# Designing a nanobody against a DJ-1/PfpI protein

The target was a DJ-1/PfpI domain-containing protein from the leotiomyceta fungi, possibly one domain of a longer chain.

Target sequence: MSFNLSEPGRAIRAGVILTKGVTEMLDVAPFEFFAWTDKAMCQMLNLPREMWKDTFAVELHWITEDGKPARMRSAAVIQPTDSFESCPPLDIALMGAHDADYKTSEAELAFIRKVWGECSAFLTICGGMIPPLEAGILTGKTATCPRPMIGVMKKKVPVVNWVETRWARDGKLWTSSTLLNGTDMVRAFAESTWGGKNGMVEAMLDTAAFPTRDVDFKDFKGHHYTVEEVDFM

Starting nanobody: EVQLVESGGGLVQPGGSLTLSCAASGFTLSDYAMAWYRQAPGKKRELVAGIGSDGSAGYMDSVKGRFTISRDNAKNSVYLQMNSLRAEDTAVYYCATLPNVTKDDNGVWGQGTLVTVSS

Predicted structure:
């Protein structure tokens, strides 16, 4: 039986899994929400005392295979907290996209499978679903991906039920479209898991401007394009 | 040595049934998602069905309702039950692990088993 995220008996272990590829920073930025669930943040924002009852502890992990730093597309370098060997079992995992040319290693795929077996929630943003797809986690699941890729993914990977949404949930699997759509997903995840109590989670999400947008893109007014062929390398 | 060996192919009439088997040796199949691919002469190889380590299964549209993928981890094997076979199902069928479901350059592949659907 998986760990109960809604009423945890210990600190929740949340982690970002980073490949040796170059990671898209906006795909991992929504992870910051998990740093905002404690009494120190309630104090910093001077929240009503009733909301402090909703706080919970989270251990935050940033993981690379060998514990060496990961590079972001925007040139930032992230010092991880853990290697695959040192990382404790995770309750929440998050993955963002790596660069298109990077080929996920067998060690990375094995670690993703291990975390999938142990976790209570596995979140992917943008192309962050590619390594889990390669690990076999998405097979038979309903999932989304970057909006331009939906057509080609339906054609090439029919063993996943691809939907064109900002985010999708199938059990403990959460997937989102590109970049900032991950904030829509994390809002939905946080509200479904910890919301509806004394209002702390909602207050944190609102203060941080996590969006409340139409999951089906019905409120989208921008330019949409599709790709004909995608190399997932 | 890691291997996947397919069996169960053959000649069958339209509307008939076949069960394909895939036995793994040299590694533990239960840790992997597994897939069946097929390739007709002169065509690109296509992903037919997949099964996750948790037993969740997915299928290409043209085989949904006719094919069932299953696994027996105690026998280190994966199966494809094919019912209501059609001439267009004629192909060599391959079993594979799913580390690269979108690319063919990684993973363990079997040598294939021929299925011919003909009257």
């Amino acid at each position: 039986m998986s760990f109960n995220l809604s009423e945890p008996g210990r600190a929740i272990r949340a982690g970002v899994i980073l490949t040796k590829g170059v990671t898209e920073m906006l795909d991992v930025a929504p992870f910051e929400f998990f740093a905002w669930t404690d009494k120190a943040m309630c104090q910093m924002l001077n929240l009503p005392r009733e909301m402090w009852k909703d706080t919970f502890a989270v251990e935050l992990h940033w993981i690379t295979e060998d514990g060496k730093p990961a590079r972001m597309r925007s040139a930032a370098v992230i010092q991880p907290t853990d290697s695959f060997e040192s990382c404790p079992p995770l309750d929440i995992a998050l993955m963002g996209a790596h660069d298109a040319d990077y080929k996920t290693s067998e060690a990375e795929l094995a670690f993703i499978r291990k975390v999938w077996g142990e976790c209570s929630a596995f979140l992917t943003i943008c192309g962050g679903m590619i390594p889990p797809l390669e690990a076999g986690i998405l097979t038979g699941k309903t999932a989304t991906c970057p909006r331009p890729m939906i057509g080609v993914m339906k054609k090439k990977v029919p063993v996943v039920n691809w939907v064109e949404t900002r985010w999708a949930r199938d059990g403990k699997l959460w997937t989102s479209s590109t970049l900032l759509n991950g904030t829509d997903m994390v809002r939905a995840f946080a509200e479904s898991t910890w919301g509806g109590k004394n209002g702390m989670v909602e207050a944190m999400l609102d203060t941080a401007a996590f969006p409340t947008r139409d999951v089906d893109f019905k409120d989208f007014k921008g330019h949409h394009y599709t790709v004909e062929e995608v190399d997932f390398m | 040595e890691v291997q996947l060996v397919e069996s169960g192919g053959g000649l069958v009439q339209p509307g008939g049934s076949l069960t394909l088997s895939c036995a793994a040796s040299g590694f533990t199949l239960s840790d992997y998602a597994m897939a069946w691919y097929r390739q007709a002469p002169g065509k690109k190889r296509e992903l037919v069905a997949g099964i996750g380590s948790d037993g969740s299964a997915g299928y290409m549209d043209s085989v949904k309702g006719r094919f069932t993928i299953s696994r027996d981890n105690a026998k280190n094997s994966v199966y494809l039950q094919m019912n209501s076979l059609r001439a267009e199902d004629t192909a060599v069928y391959y079993c594979a692990t799913l580390p690269n479901v979108t690319k063919d350059d990684n993973g363990v592949w079997g040598q294939g088993t021929l299925v011919t659907v003909s009257s």

The site combined helices and loops. The target's Lys141 met the binder's Asp54 and Ser56 in CDR2, while its nonpolar Leu133, Val157, Pro158 and Val159 lay against CDR3 and the framework. Numbering runs sequentially along each chain, not by an antibody scheme.

All structures and binding effects were computed, not measured, and may be mistaken. Each trial was built on the best design so far, called the reference, and compared with it.

## 1. Position 32

Here glutamate in place of Tyr32 sharply lowered predicted binding. The CDR1 tyrosine had only grazed the target's Arg113, and the variant could not be placed reliably. So light a contact did not explain so large a loss.

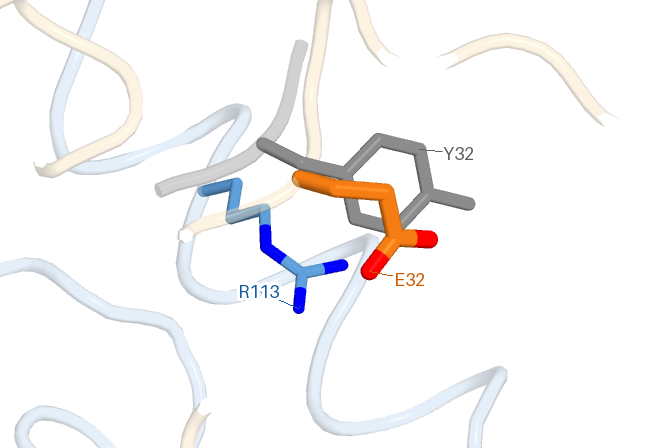
Glutamate (orange) in place of Tyr32 (gray), with the target's Arg113 (blue). Dashes in these pictures mark polar contacts in a single prediction; a bond that most other predictions lack is treated as absent in the text.

## 2. Position 105

Tyrosine in place of Asp105 had essentially no effect on predicted binding. This CDR3 aspartate had no lasting partner, and the ring merely brushed the target's Lys103. The reference kept aspartate.

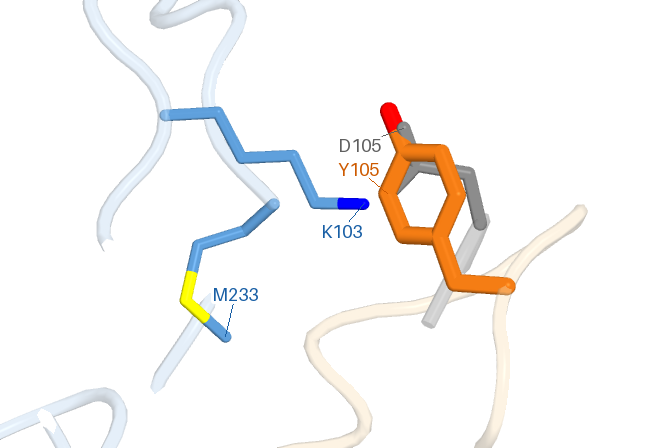
Tyrosine in place of Asp105, with the target's Lys103 and Met233.

## 3. Position 56

When aspartate in place of Ser56 was modeled, the complex was greatly destabilized. Serine had hydrogen-bonded to the target's Lys141. Although a carboxylate can pair with lysine, no dependable pose emerged, perhaps because the spot suited only a small side chain.

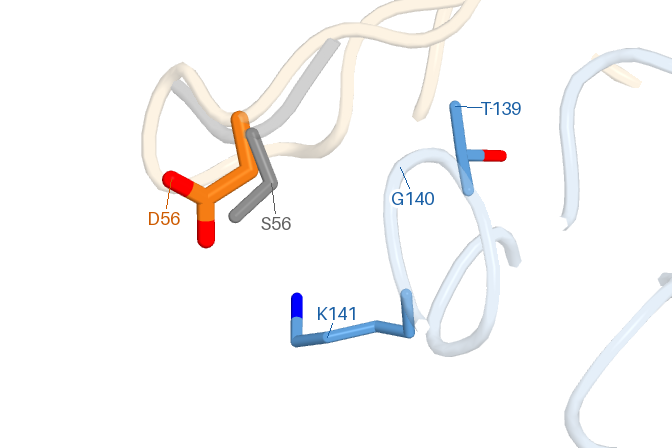
Aspartate in place of Ser56, overlaid on the reference pose, with the target's Thr139, Gly140 and Lys141.

## 4. Position 56

With histidine in place of Ser56, predicted binding was weaker than in the reference. The pose was again uncertain. Two chemically different replacements had now fared poorly, suggesting that serine's compact hydroxyl suited the target's Lys141.

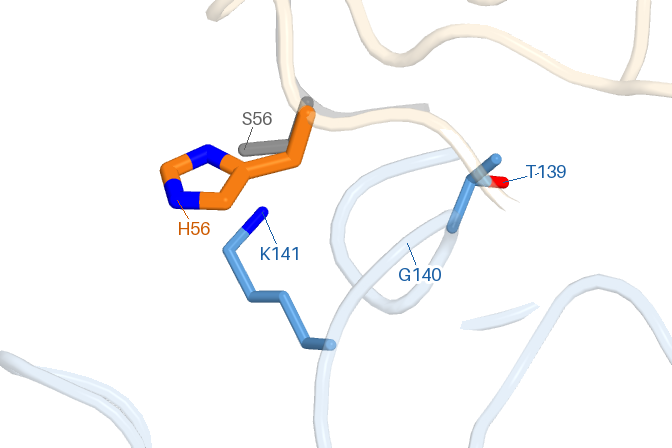
Histidine in place of Ser56, with the target's Thr139, Gly140 and Lys141.

## 5. Position 99

Here glutamate in place of Pro99 raised predicted binding. The CDR3 proline had only skimmed the surface, whereas glutamate formed a salt bridge with the target's Arg113 and rested against its Leu109 and Glu134. These gains apparently outweighed repulsion from the target's nearby Glu106. This variant became the reference.

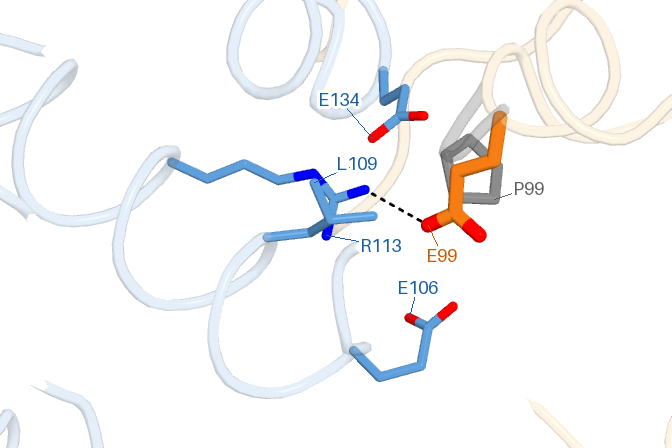
Glutamate in place of Pro99, with the target's Glu106, Leu109, Arg113 and Glu134.

## 6. Position 54

Tryptophan in place of Asp54 was predicted to be unfavorable. It traded the salt bridge to the target's Lys141 for packing against its Arg113 and Trp116. The binder's Ser56 also let go of that lysine, bonding instead to the target's Thr139 backbone. A new salt bridge from the binder's Asp104 to the target's Lys156 seemingly could not compensate.

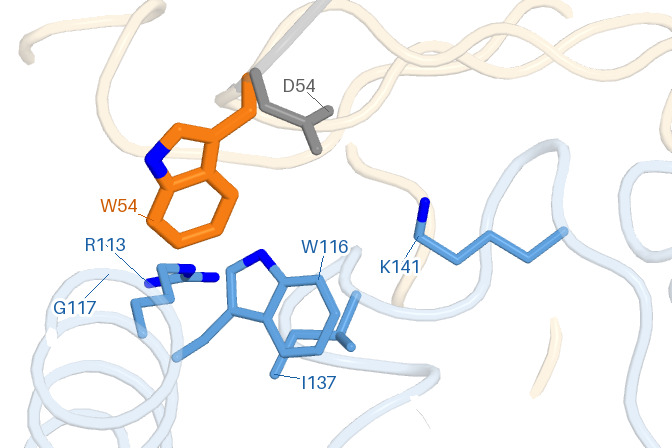
Tryptophan in place of Asp54, with the target's Arg113, Trp116 and Lys141.

## 7. Positions 32 and 58

When glutamate in place of Tyr32 and tyrosine in place of Gly58 were modeled together, the complex was strongly destabilized. In the reference, Tyr32 leaned on the target's Arg113, and Gly58 in CDR2 grazed the target's Thr139, Gly140 and Val159. The variant had no trustworthy pose. The swap at 32 had been very costly alone, so the other's share remained unknown.

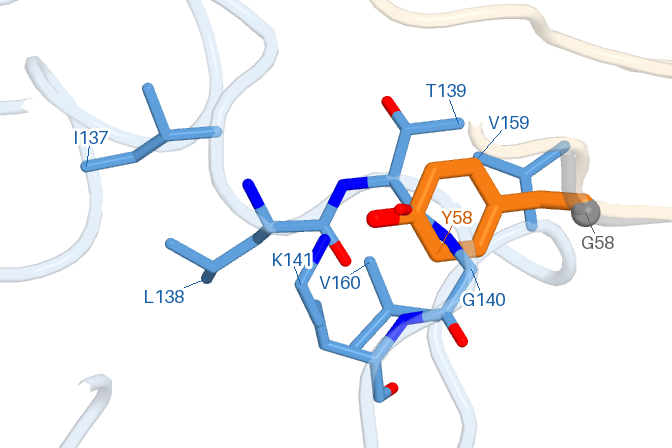
Tyrosine in place of Gly58, overlaid on the reference pose, with the target's Thr139, Gly140 and Val159.

## 8. Positions 29 and 53

With phenylalanine in place of Leu29 and leucine in place of Ser53, predicted binding was stronger than in the reference. Position 29 in CDR1 made no consistent target contact before or after. In CDR2, leucine lightly touched the target's Arg113, Trp116, Ala135 and Gly136, where serine had lacked a steady partner, and the binder's Ser56 settled against the target's Gly140. Added nonpolar contact or altered loop support may have helped, but neither swap was tested alone. Both entered the reference.

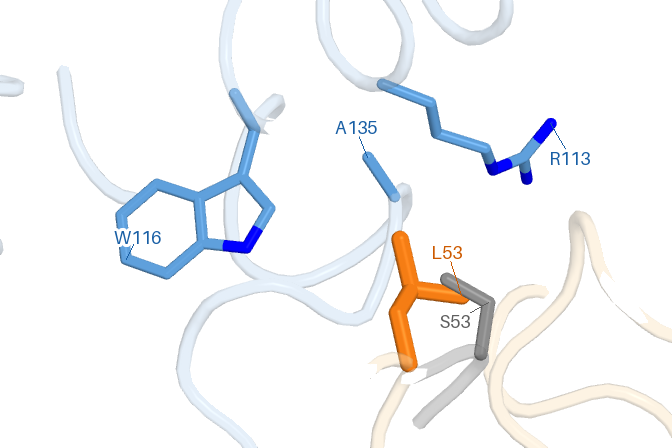
Leucine in place of Ser53, with the target's Arg113, Trp116 and Ala135.

## 9. Position 58

Here leucine in place of Gly58 lowered predicted binding. Glycine had hardly met the target, while leucine pressed against its Val159, Val160 and Asn161. However, the binder's Tyr32 lost the target's Arg113, the binder's Leu47 lost the target's Val157, and the binder's Ala33 moved from the target's Gly136 to Thr139. The added bulk probably shifted the whole nanobody.

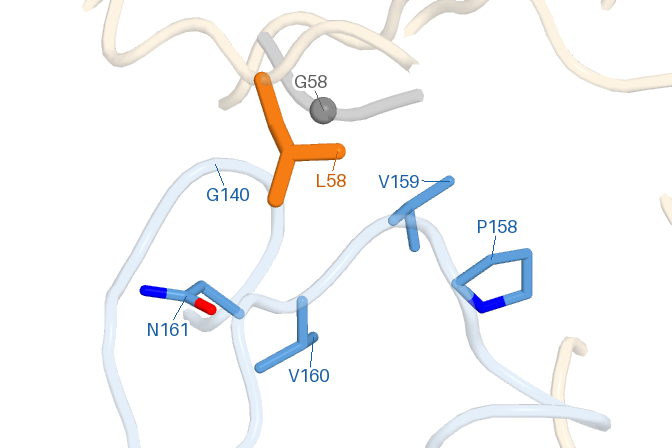
Leucine in place of Gly58, with the target's Val159, Val160 and Asn161.

## 10. Position 50

Tyrosine in place of Gly50 was computed to be unfavorable. This CDR2 glycine had brushed the target's Thr139 and Val159. Tyrosine packed against both and the target's Gly140, and hydrogen-bonded to its Pro158 backbone. Yet the contacts lost in trial 9 disappeared again, suggesting a similar displacement.

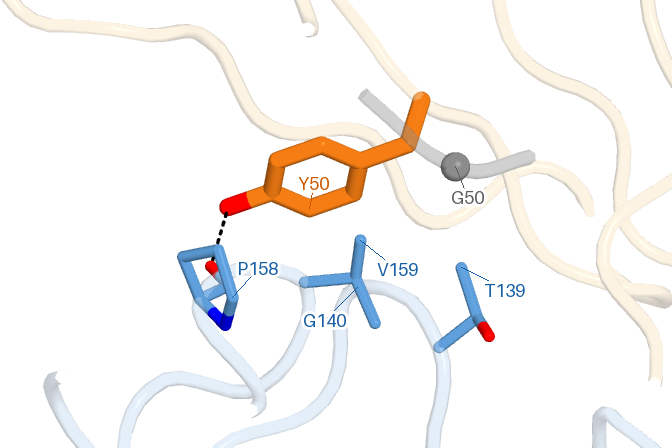
Tyrosine in place of Gly50, with the target's Thr139, Gly140, Pro158 and Val159.

## 11. Position 58

When asparagine in place of Gly58 was modeled, the complex was severely destabilized. Unlike glycine, the amide hydrogen-bonded to the backbone of the target's Pro158 and Val160 and lay firmly against its Val159. The binder's Tyr32, Ala33 and Leu47 lost the same partners as with leucine, so the contacts left the larger penalty unexplained.

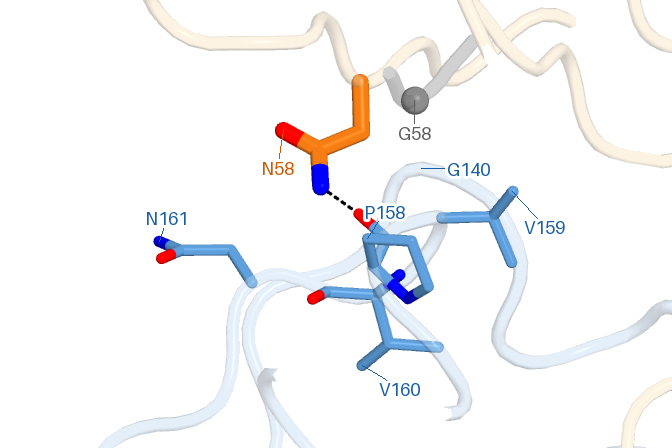
Asparagine in place of Gly58, with the target's Pro158, Val159 and Val160.

## 12. Positions 99 and 102

With tyrosine in place of Glu99 and histidine in place of Thr102, predicted binding was weaker than in the reference. Tyrosine reached the target's Leu133 and Met233 but gave up the salt bridge to its Arg113. Threonine had hydrogen-bonded to the target's Glu134 and touched its Phe232, whereas histidine found no stable partner. Either CDR3 swap could have been responsible.

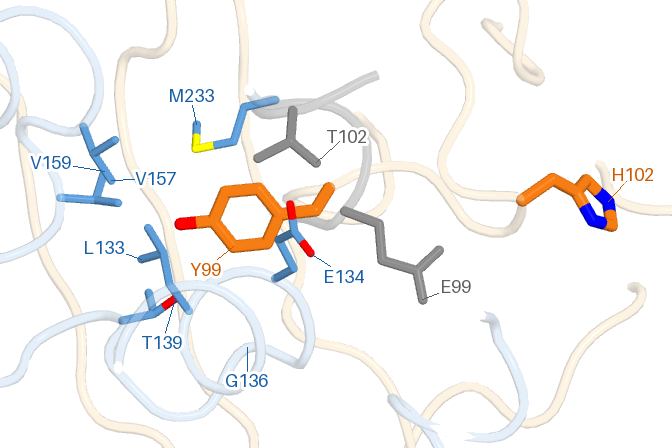
Tyrosine in place of Glu99 and histidine in place of Thr102, with the target's Leu133, Glu134 and Met233.

## 13. Position 53

Here tyrosine in place of Leu53 reduced predicted binding. The ring lay against the target's Arg113 and Trp116, which leucine had only skimmed. Closer contact brought no benefit, and the contacts did not show why.

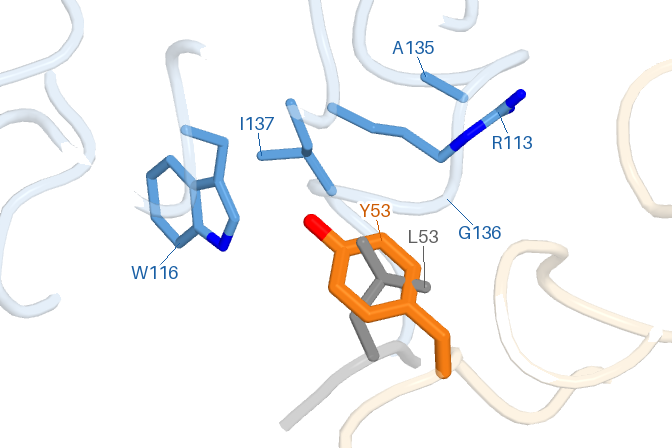
Tyrosine in place of Leu53, with the target's Arg113 and Trp116.

## 14. Position 58

Tryptophan in place of Gly58 was predicted to be unfavorable. Where glycine had made little contact, the indole covered the target's Pro158 and Val159 and hydrogen-bonded to that proline's backbone. The familiar losses at the binder's Tyr32, Ala33 and Leu47 returned. Aliphatic, polar and aromatic side chains had all produced them, which pointed to a lack of room.

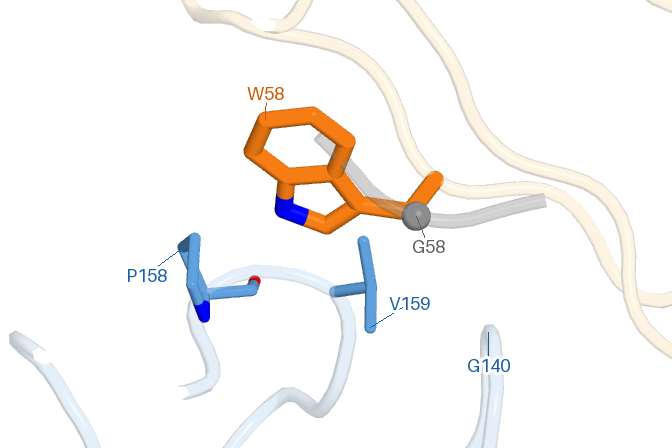
Tryptophan in place of Gly58, with the target's Gly140, Pro158 and Val159.

## 15. Position 102

When leucine in place of Thr102 was modeled, the complex was stabilized. Threonine's hydrogen bond to the target's Glu134 and contact with its Phe232 vanished, but leucine nestled against the target's Leu133, Glu134 and Val157. The binder's Lys103 also gained a hydrogen bond to the target's Thr104 backbone. A nonpolar side chain plausibly matched this partly hydrophobic patch better. The swap was carried into the reference.

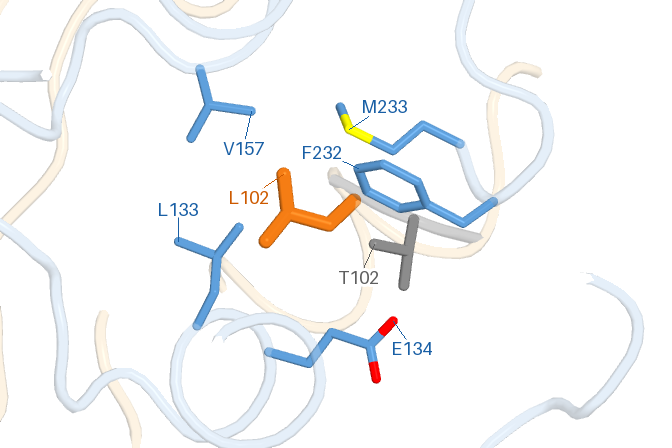
Leucine in place of Thr102, with the target's Leu133, Glu134, Val157 and Phe232.

## 16. Position 50

With asparagine in place of Gly50, predicted binding was far weaker than in the reference. Asparagine tightened glycine's light contacts with the target's Thr139 and Val159 and hydrogen-bonded to the valine's backbone. The binder's Tyr32 and Ala33 again lost their partners, and its Met60 left the target's Pro158. As with tyrosine here, local gains seemed to disturb the wider fit.

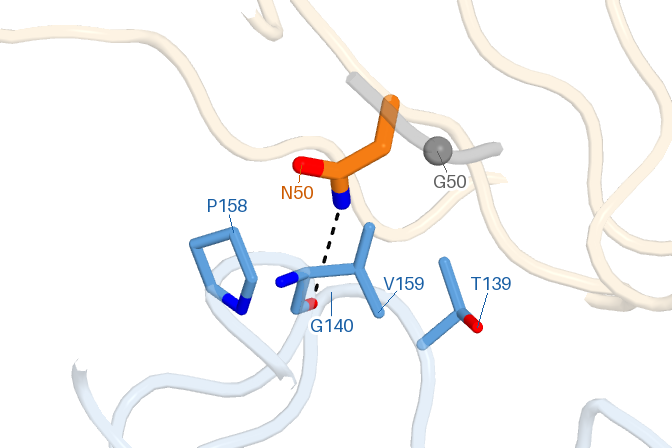
Asparagine in place of Gly50, with the target's Thr139, Pro158 and Val159.

## 17. Position 105

Here leucine in place of Asp105 kept predicted binding about steady. Aspartate had just grazed the target's Met233, and leucine made no lasting contact. As in trial 2, the position appeared peripheral, and aspartate stayed.

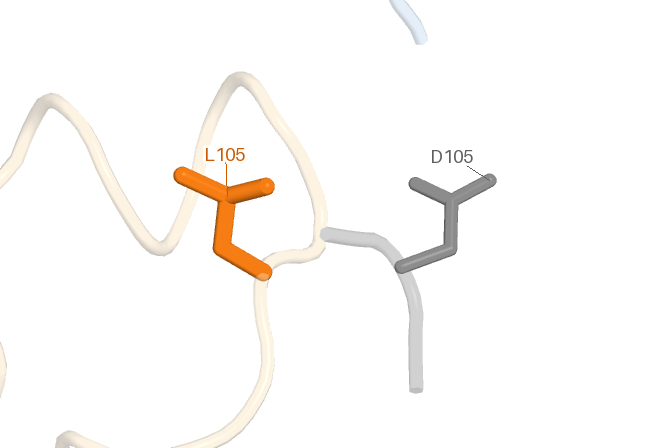
Leucine in place of Asp105, with the reference overlaid on the variant's pose.

## What this target wants from a binder

The best design came from trial 15, with phenylalanine in place of Leu29, leucine in place of Ser53, glutamate in place of Pro99 and leucine in place of Thr102. It ranked far above the start in predicted binding, and its interface was modeled with confidence.

Final nanobody: EVQLVESGGGLVQPGGSLTLSCAASGFTFSDYAMAWYRQAPGKKRELVAGIGLDGSAGYMDSVKGRFTISRDNAKNSVYLQMNSLRAEDTAVYYCATLENVLKDDNGVWGQGTLVTVSS

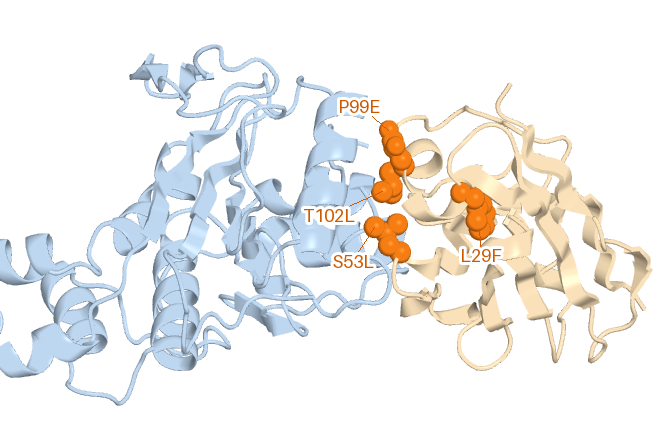
The final complex, with the target pale blue, the binder pale orange and side chains that differ from the start as orange spheres.

The predictions favored acidic partners for the target's basic residues: the binder's Glu99 for the target's Arg113, and the binder's Asp54, aided by the small hydroxyl of Ser56, for the target's Lys141. They also favored nonpolar packing, with the binder's Leu102 against the target's Leu133 and Val157. The framework's Leu47 and Met60 covered the target's Pro158, though neither was varied. On the binder, tyrosine was preferred to glutamate at 32 and leucine to tyrosine at 53, while Phe29 was supported only together with Leu53. Position 105 mattered little.

Above all, the predictions favored keeping glycine at binder positions 50 and 58, retaining both links to the target's Lys141, and avoiding side chains that gained local contacts at the expense of the surrounding interface.